# Side-chain swaps in a minibinder against a Hymenolepididae fatty-acid binding protein

The target was a cytosolic fatty-acid binding proteins domain-containing protein from Hymenolepididae.

Target sequence: MERFLGAWKLEKTENFDEVMKELGVNVLKRTAGNTVKPVHIFEDLGDGKYCFKTESTFTKTSCNFKLGEEFDEHTSDGRDLKSVITIDGDVMRQVQKGEGRITYVDRVIEGNVLKTTVKVNDVVSTRTYIQVKK

Starting binder sequence: GLSYEEKVMALLEGFASGDPEEEERYIDLASDEFERELDRAFDAVKDSPAFRALARRLGREIDEEELDEARAALRAAVAVLRRMRRAQ

Folding the sequences together gives this model.
């Protein structure tokens, strides 16, 4: 977890509209999602607890979690999911379950770059974030 | 009927917390005239009490970059909604 702590601002995105369509996100929220560049924040709360926050023009979300334990997540695009986050070597793996779908989110850091891969069914998006000061 | 400023606010609130079942209502907002007046309407809205109320609900003061993103999202949304309206 230590490498992932801090703030990460979206720099570029590929194929995210197709992932949002696969997830059933409505046209207004997809339009917002294709336009904004959110900040993702991981914080250490102590005692094995962490906080994941997202901040963008139209949305703020926050959830608390422990590695390996299921938690409730409300996403920036408005879905309520059950999520588990684990660390597998250098990879942060997240599994999101809700509305009859499973979404896999992998996060890898290379220097000051956080690369996120989002997969639902056969649809894959890559979203690249750069470390910023918060 | 809604004024152009009220239509802008409806779309901005739709970005933040819009009900997915209201898509047809949003399509009905997207006339040719509204698209032509969109930038002027947004300029009026960004300084309005309604916009300040939205910003307070989001727990923030919206900066210049976020205003530019909001305008871009409105333009993109109206363009998509107009295509959907013409296909009806």
């Amino acid at each position: 977890m230590e490498r992932f702590l801090g703030a990460w601002k979206l720099e570029k995105t590929e194929n995210f509209d197709e992932v949002m369509k696969e997830l059933g996100v409505n046209v207004l929220k997809r339009t917002a999602g294709n336009t904004v560049k959110p900040v993702h924040i991981f914080e250490d709360l102590g005692d094995g607890k962490y906080c994941f926050k997202t901040e963008s023009t139209f949305t703020k979300t926050s959830c608390n979690f422990k590695l390996g334990e299921e938690f409730d997540e409300h996403t920036s695009d408005g879905r309520d999911l059950k999520s588990v986050i684990t660390i597998d070597g250098d990879v942060m793996r997240q599994v999101q379950k809700g509305e009859g779908r499973i979404t896999y989110v992998d996060r890898v850091i290379e220097g000051n770059v956080l690369k996120t891969t989002v997969k639902v069914n056969d649809v894959v998006s890559t979203r690249t974030y750069i470390q910023v000061k918060k | 009927g809604l004024s152009y400023e009220e239509k802008v606010m409806a779309l901005l609130e739709g970005f933040a917390s819009g009900d997915p079942e209201e898509e047809e209502r949003y399509i009905d907002l997207a006339s040719d005239e509204f698209e032509r007046e969109l930038d002027r309407a947004f300029d009026a809205v960004k300084d309005s009490p309604a916009f300040r109320a939205l910003a307070r609900r989001l727990g923030r003061e919206i900066d210049e970059e976020e205003l530019d993103e909001a305008r871009a999202a409105l333009r993109a949304a109206v363009a998509v909604l107009r295509r959907m309206r013409r296909a009806q």

All structures and effects on binding described here came from a prediction model, not from laboratory measurement.

## Step 1: L54->F

The swap L54->F, in binder helix 4, was predicted to stabilize the complex. The leucine had made no consistent contact with the target, whereas the phenylalanine just reached F58, in a target loop. The larger ring may have helped fill the hydrophobic space around F58, although the contact was light. This variant became the parent, the design on which further swaps were made.

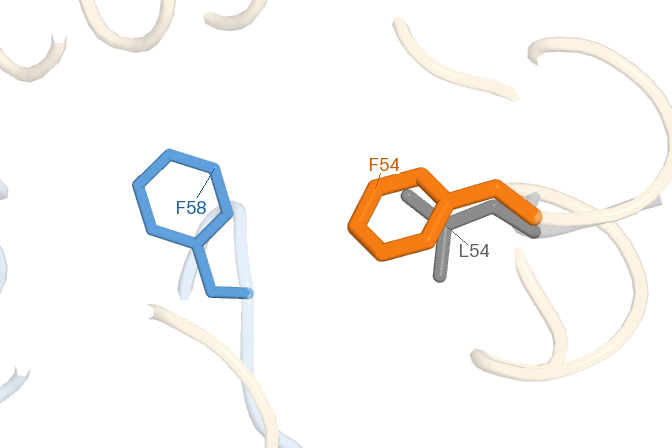
L54->F near target F58, with the old side chain in gray, the new one in orange and the target in blue. In every panel, a dashed line is a polar contact in that particular model; the text counts only contacts that most of the models share.

## Step 2: E66->R

With E66->R in binder helix 5, predicted binding was essentially unchanged. Arginine lay against target T57 as glutamate had, suggesting that this contact tolerated either charge. Binder R60 also came to rest against target K60, adding contact but bringing like charges together. The parent was kept.

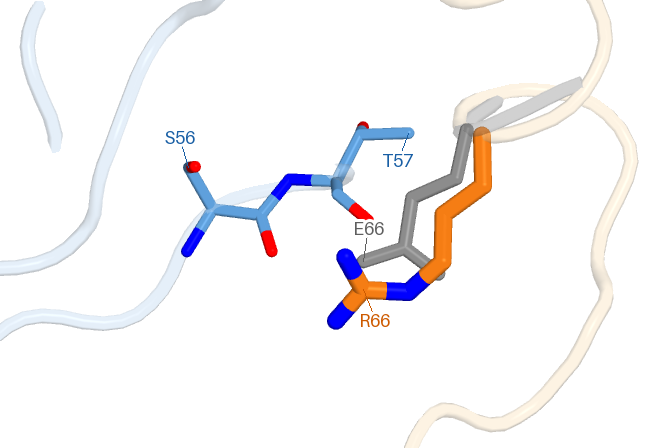
E66->R beside target S56 and T57.

## Step 3: F15->L, R25->D, E66->R

Together, F15->L, R25->D and E66->R left the design about as likely to bind as the parent, by the model. In binder helix 1, leucine retained the phenylalanine's contacts with target L28, A32 and F58 and added T31, so an aromatic ring did not appear essential there. Binder position 25 stayed out of the interface, and position 66 still met target T57.

Along binder helix 5, E69 settled against target T57, but A70, A77 and V80 lost their respective contacts with target F58, T31 and V27. Gains and losses may have cancelled. None of the swaps was retained.

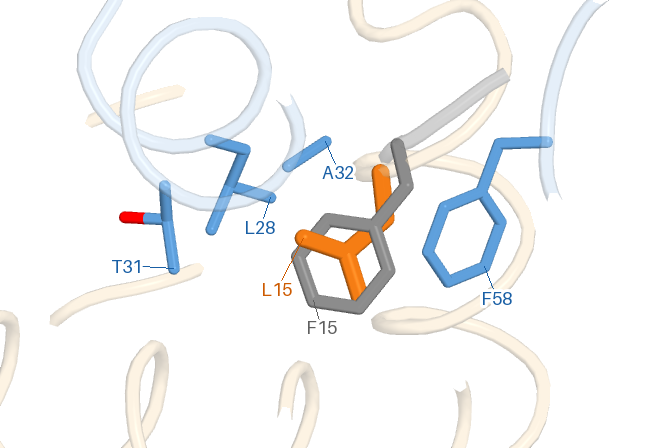
F15->L among target L28, T31, A32 and F58.

## Step 4: F54->W, E65->M, L81->A

The variant carrying F54->W, E65->M and L81->A was expected to be a much weaker binder. Tryptophan pressed more fully against target F58, but methionine gave up the salt bridge from binder E65 to target K9 and only grazed target T57. Alanine lost the leucine's light contact with target V27 and L28.

Binder L11, A77 and V80 also came away from the target helix bearing V27, L28 and T31. These losses probably outweighed the gains, which included a backbone hydrogen bond from binder G18 to target N26. No single swap could be blamed, and the parent stayed.

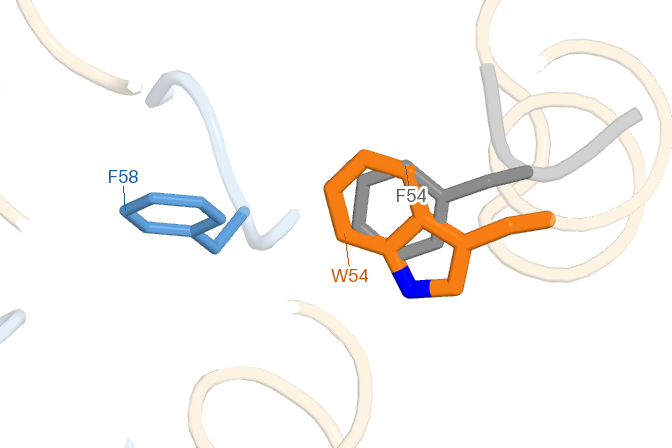
F54->W next to target F58.

## Step 5: A16->Y

On its own, A16->Y in binder helix 1 made predicted binding far weaker. The alanine had sat against target F58 while its backbone hydrogen-bonded to target K29. Tyrosine kept the first contact but lost the bond. Binder L12 and L58 also separated from target F58, and binder R60 lost its hydrogen bond to the backbone of target S56.

The bulky ring probably displaced its neighbors from a site sized for alanine. New contacts, including a salt bridge between binder E23 and target R30, did not compensate, and the swap was dropped.

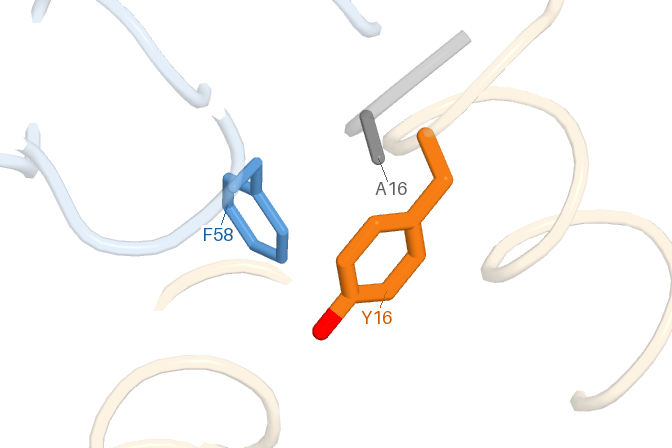
A16->Y beside target F58.

## Step 6: L11->M, E66->F, A77->I

Combining L11->M, E66->F and A77->I was predicted to destabilize the complex severely. Methionine lost the leucine's contact with target L28, while binder F66 and I77 still met target T57 and T31, respectively.

Despite some added packing elsewhere, binder A70 left target F58, binder A73 left target T35, and binder E69 lost its hydrogen bond to the backbone of target K37. Larger side chains may have shifted helix 5 on the target, but their effect could not be separated from that of L11->M. The parent was unchanged.

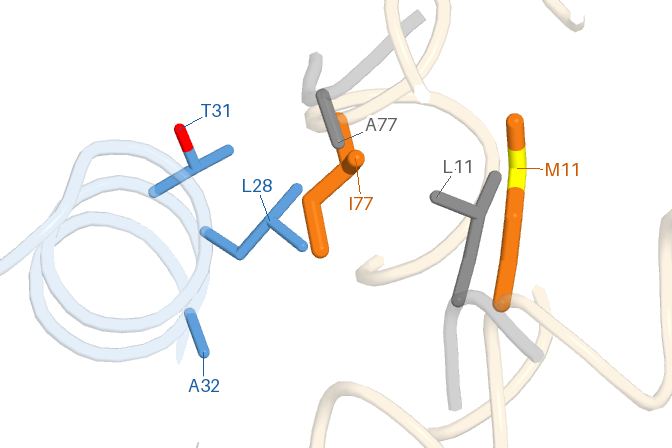
A77->I and L11->M with target L28, T31 and A32.

## Step 7: A16->G, E23->F, A76->V

After A16->G, E23->F and A76->V, the design was much less likely to bind, by the model. Glycine only brushed target K29, F58 and T59, without the alanine's backbone hydrogen bond to K29. Binder F23 reached target N26 as well as V27, and binder V76 sat more firmly against target T31, but the bond from binder E69 to target K37 disappeared.

Taken with step 5, this suggested that position 16 could be too small as well as too large, although glycine was not tested alone. The swaps were discarded.

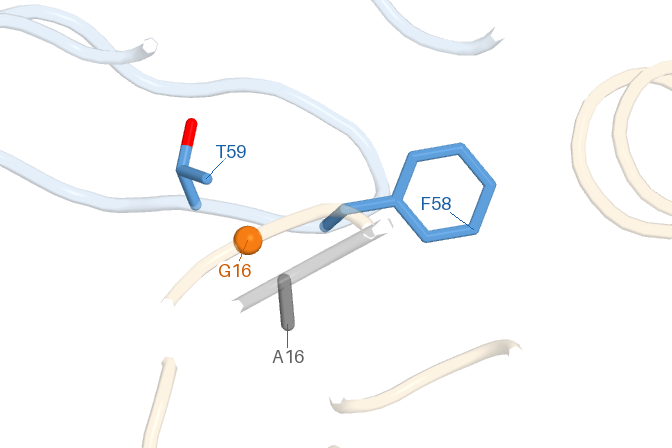
A16->G near target F58 and T59.

## Step 8: E65->R, E66->W, A70->G

The helix 5 swaps E65->R, E66->W and A70->G weakened predicted binding. Arginine replaced the salt bridge to target K9 with a close pairing of positive charges. Tryptophan stayed against target T57 and hydrogen-bonded to its backbone, while glycine, lacking the alanine's methyl group, only skimmed target T57 and F58.

Binder L12, E69 and V80 lost their respective links to target F58, K37 and V27. Charge repulsion and looser packing were both plausible causes, and the parent was retained.

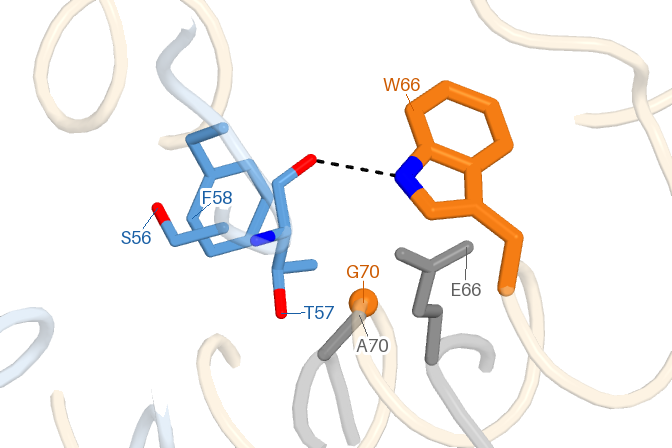
E66->W and A70->G alongside target S56, T57 and F58.

## Step 9: R60->H

In a binder loop, R60->H was predicted neither to stabilize nor to destabilize the complex appreciably. The arginine had hydrogen-bonded to the backbone of target S56, whereas histidine leaned against target K60. This looked like an even trade, and the parent kept its arginine.

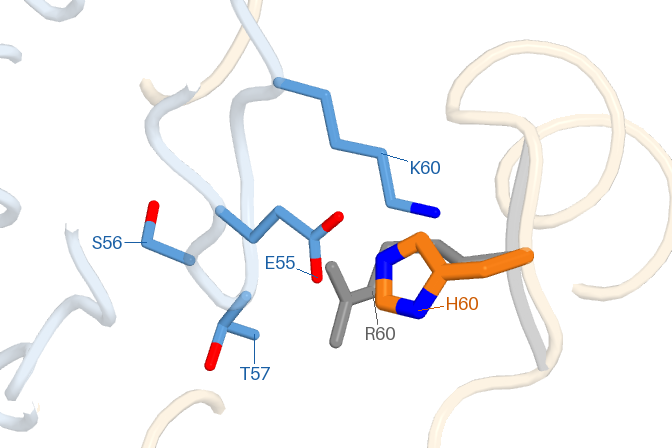
R60->H with target E55, S56, T57 and K60.

## Step 10: A10->I, P49->E, E66->R

With A10->I, P49->E and E66->R, the design was expected to be a stronger binder. Binder R66 kept the packing against target T57 and added a hydrogen bond to it, despite lying near the positive target K9. Binder G18 gained a backbone hydrogen bond to target N26, while binder L12 and E23 lost contact with target F58 and V27, respectively.

Binder positions 10 and 49 had no lasting target contact before or after. Yet E66->R alone had made little difference in step 2, so the other swaps probably contributed, perhaps by steadying the fold: glutamate generally suits a helix better than proline does. All three were carried forward as the new parent.

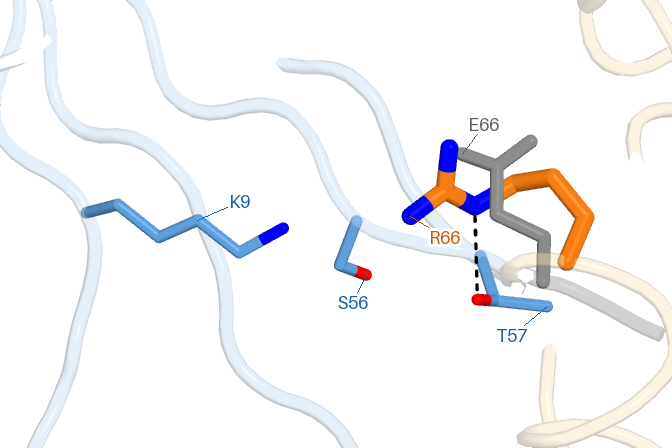
E66->R near target K9, S56 and T57.

## Step 11: Y26->K, G59->L, A72->H

Introducing Y26->K, G59->L and A72->H made the design far less likely to bind, by the model. The variant could not be placed reliably on the target, so its contacts were unknown.

In the parent, binder Y26 had rested against target L28, the backbone of binder G59 had hydrogen-bonded to target K60, and binder A72 had grazed target T35. Lysine may have suited the hydrophobic L28 poorly, and leucine may have strained a loop shape open to glycine. The parent stayed.

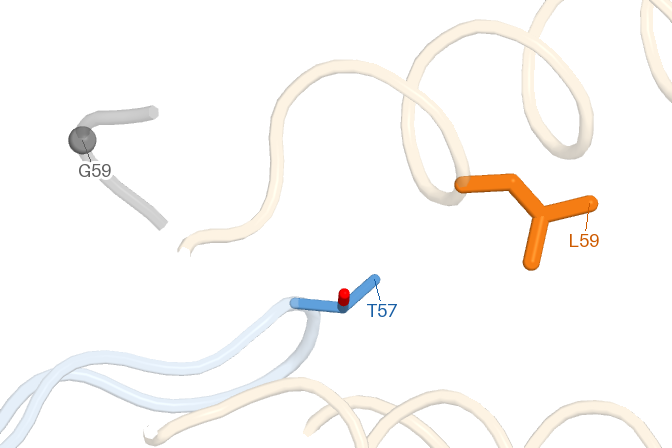
G59->L near target T57, with the variant laid onto the parent's pose.

## Step 12: G14->N, R66->E, A70->V

For G14->N, R66->E and A70->V, predicted binding was weaker. Asparagine made the same faint contact with target L28 and K29 as glycine had. Restoring glutamate removed the like-charge pairing with target K9, but also the hydrogen bond and most of the contact with target T57. Valine still met target F58.

Binder E23 regained target V27, while binder G59 lost its backbone bond to target K60. A looser hold on the target's T57 to K60 stretch may explain the result. The swaps were not kept.

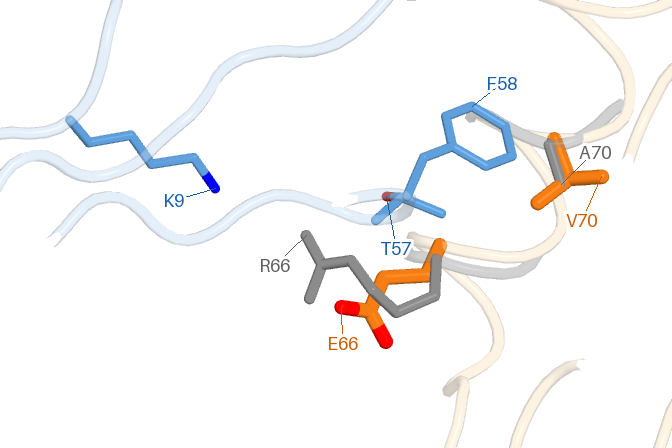
A70->V and R66->E with target K9, T57 and F58.

## Step 13: L11->I, R66->N, A77->Y

The combination of L11->I, R66->N and A77->Y was expected to give a far weaker binder. No dependable binding arrangement emerged, leaving only the old contacts as clues: binder L11, R66 and A77 had met target L28, T57 and T31, respectively. Tyrosine may have been too large for the space beside target T31, though the other swaps could also have mattered. The parent was kept.

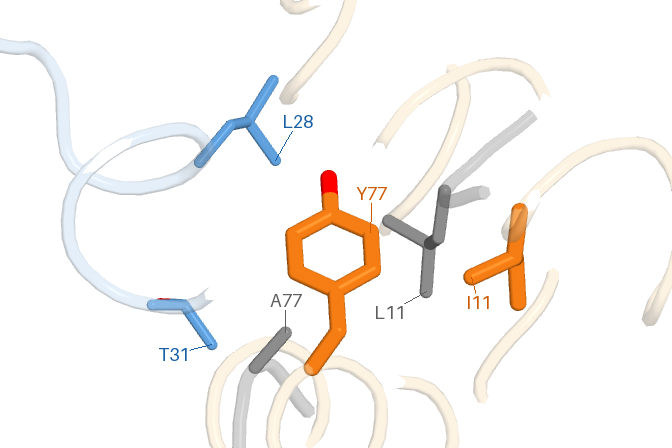
A77->Y and L11->I beside target L28 and T31.

## Step 14: A77->P

The single swap A77->P was predicted to destabilize the complex greatly. Alanine had fitted against target T31, but with proline the binder's position became uncertain. Proline lacks the backbone amide hydrogen that a helix relies on, and its ring adds bulk. It probably disturbed a close approach of helix 5 that favored alanine, and it was discarded.

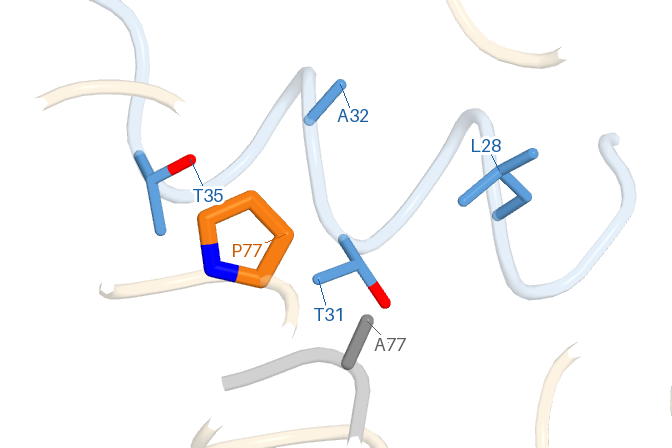
A77->P with target L28, T31, A32 and T35.

## Step 15: F15->W, R60->L, A77->T

Together, F15->W, R60->L and A77->T left predicted binding much weaker. Tryptophan preserved the contacts with target L28, A32 and F58 and hydrogen-bonded to the L28 backbone. Threonine reached target L28 as well as T31, and leucine exchanged the bond to target S56 for contact with T57.

Although other contacts formed too, binder L11 left target L28, and the backbone bonds from binder G18 and G59 to target N26 and K60 were lost. The larger residues at 15 and 77 may have forced a poorer overall fit, but the contacts did not clearly explain so large a drop. The parent remained.

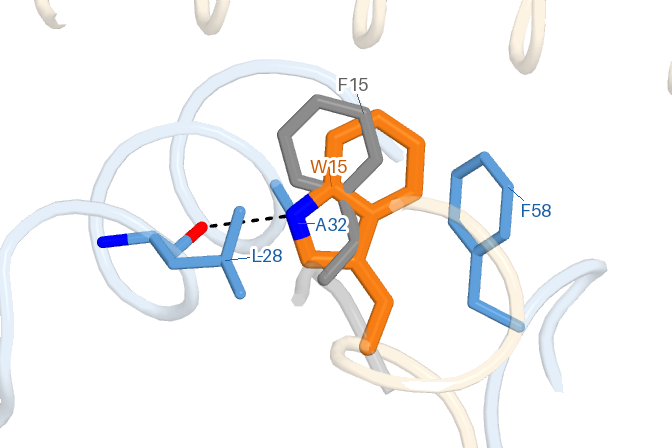
F15->W among target L28, A32 and F58.

## Step 16: I62->M

The loop swap I62->M left the design about equally likely to bind, by the model. Methionine reached target T57, which isoleucine had not consistently done. Meanwhile, binder R66 lost both its hydrogen bond to target T57 and its proximity to the like charge of target K9. The changes apparently balanced, and the swap was not adopted.

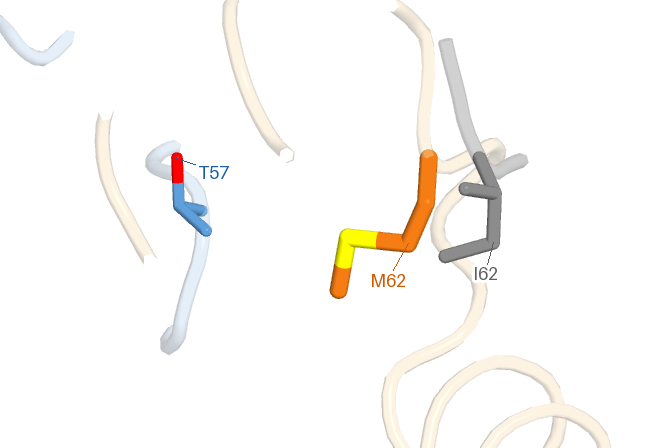
I62->M next to target T57.

## Step 17: D19->L, V80->Y, L81->I

With D19->L, V80->Y and L81->I, the variant was expected to be a much weaker binder. Binder position 19 went from grazing target N26 to lying against L28. Tyrosine made fuller contact with target V27 than valine had, while isoleucine lost the leucine's faint contact with target V27 and L28.

Binder G18 no longer bonded to target N26, and binder M84 left target V27. The new hydrophobic contacts may have displaced more useful ones, and the swaps were dropped.

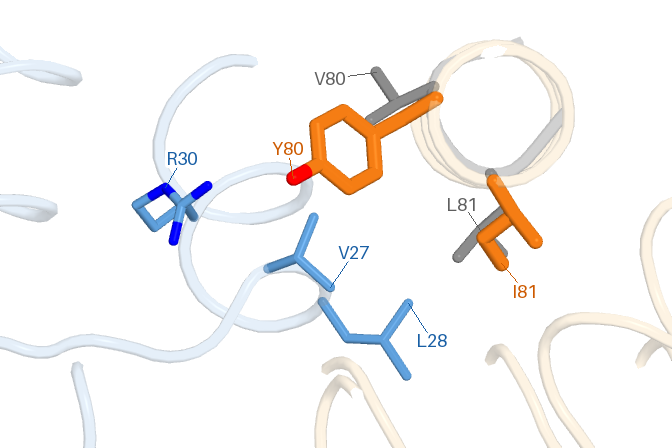
V80->Y and L81->I near target V27, L28 and R30.

## The final design and what the target favored

The best design overall was the parent from step 10, carrying A10->I, P49->E, L54->F and E66->R. Its predicted binding was stronger than that of the starting design, and its interface was modelled with confidence.

Final binder sequence: GLSYEEKVMILLEGFASGDPEEEERYIDLASDEFERELDRAFDAVKDSEAFRAFARRLGREIDEERLDEARAALRAAVAVLRRMRRAQ

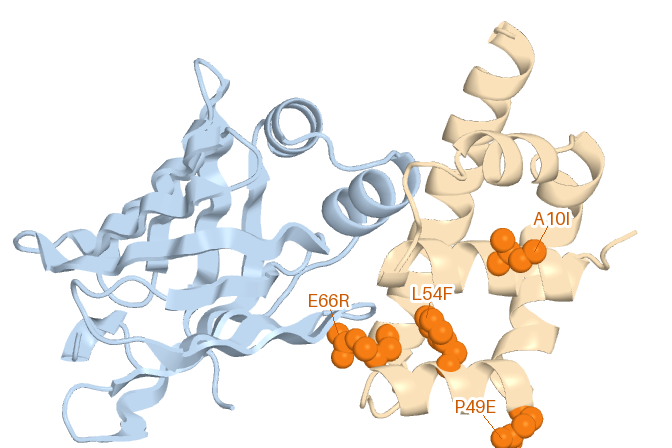
The final complex, with the target in pale blue, the binder in pale orange and the side chains that differ from the start as orange spheres.

The predictions favored hydrophobic cover for two target features. Target F58 was surrounded by binder F15, L58, A70 and A73, with F54 at the edge, and target V27 and L28 were met by binder L11, F15, Y26 and M84. Alanine was preferred at binder position 16, and apparently at 70 and 77, where the helices ran close to the target.

Around this core, the favored design had an acidic binder E65 facing target K9, and hydrogen-bonding side chains at 66 and 69 for target T57, with E69 also reaching the backbone of target K37. Binder glycines 18 and 59 supplied backbone bonds to target N26 and K60.

The predictions argued most directly against a bulky residue at binder position 16 and proline at 77. Combined swaps also cautioned against enlarging binder A77, replacing L11 or G59, or removing the negative charge at 65. Extra contact from a larger side chain was seldom favored when existing packing and backbone hydrogen bonds were lost with it.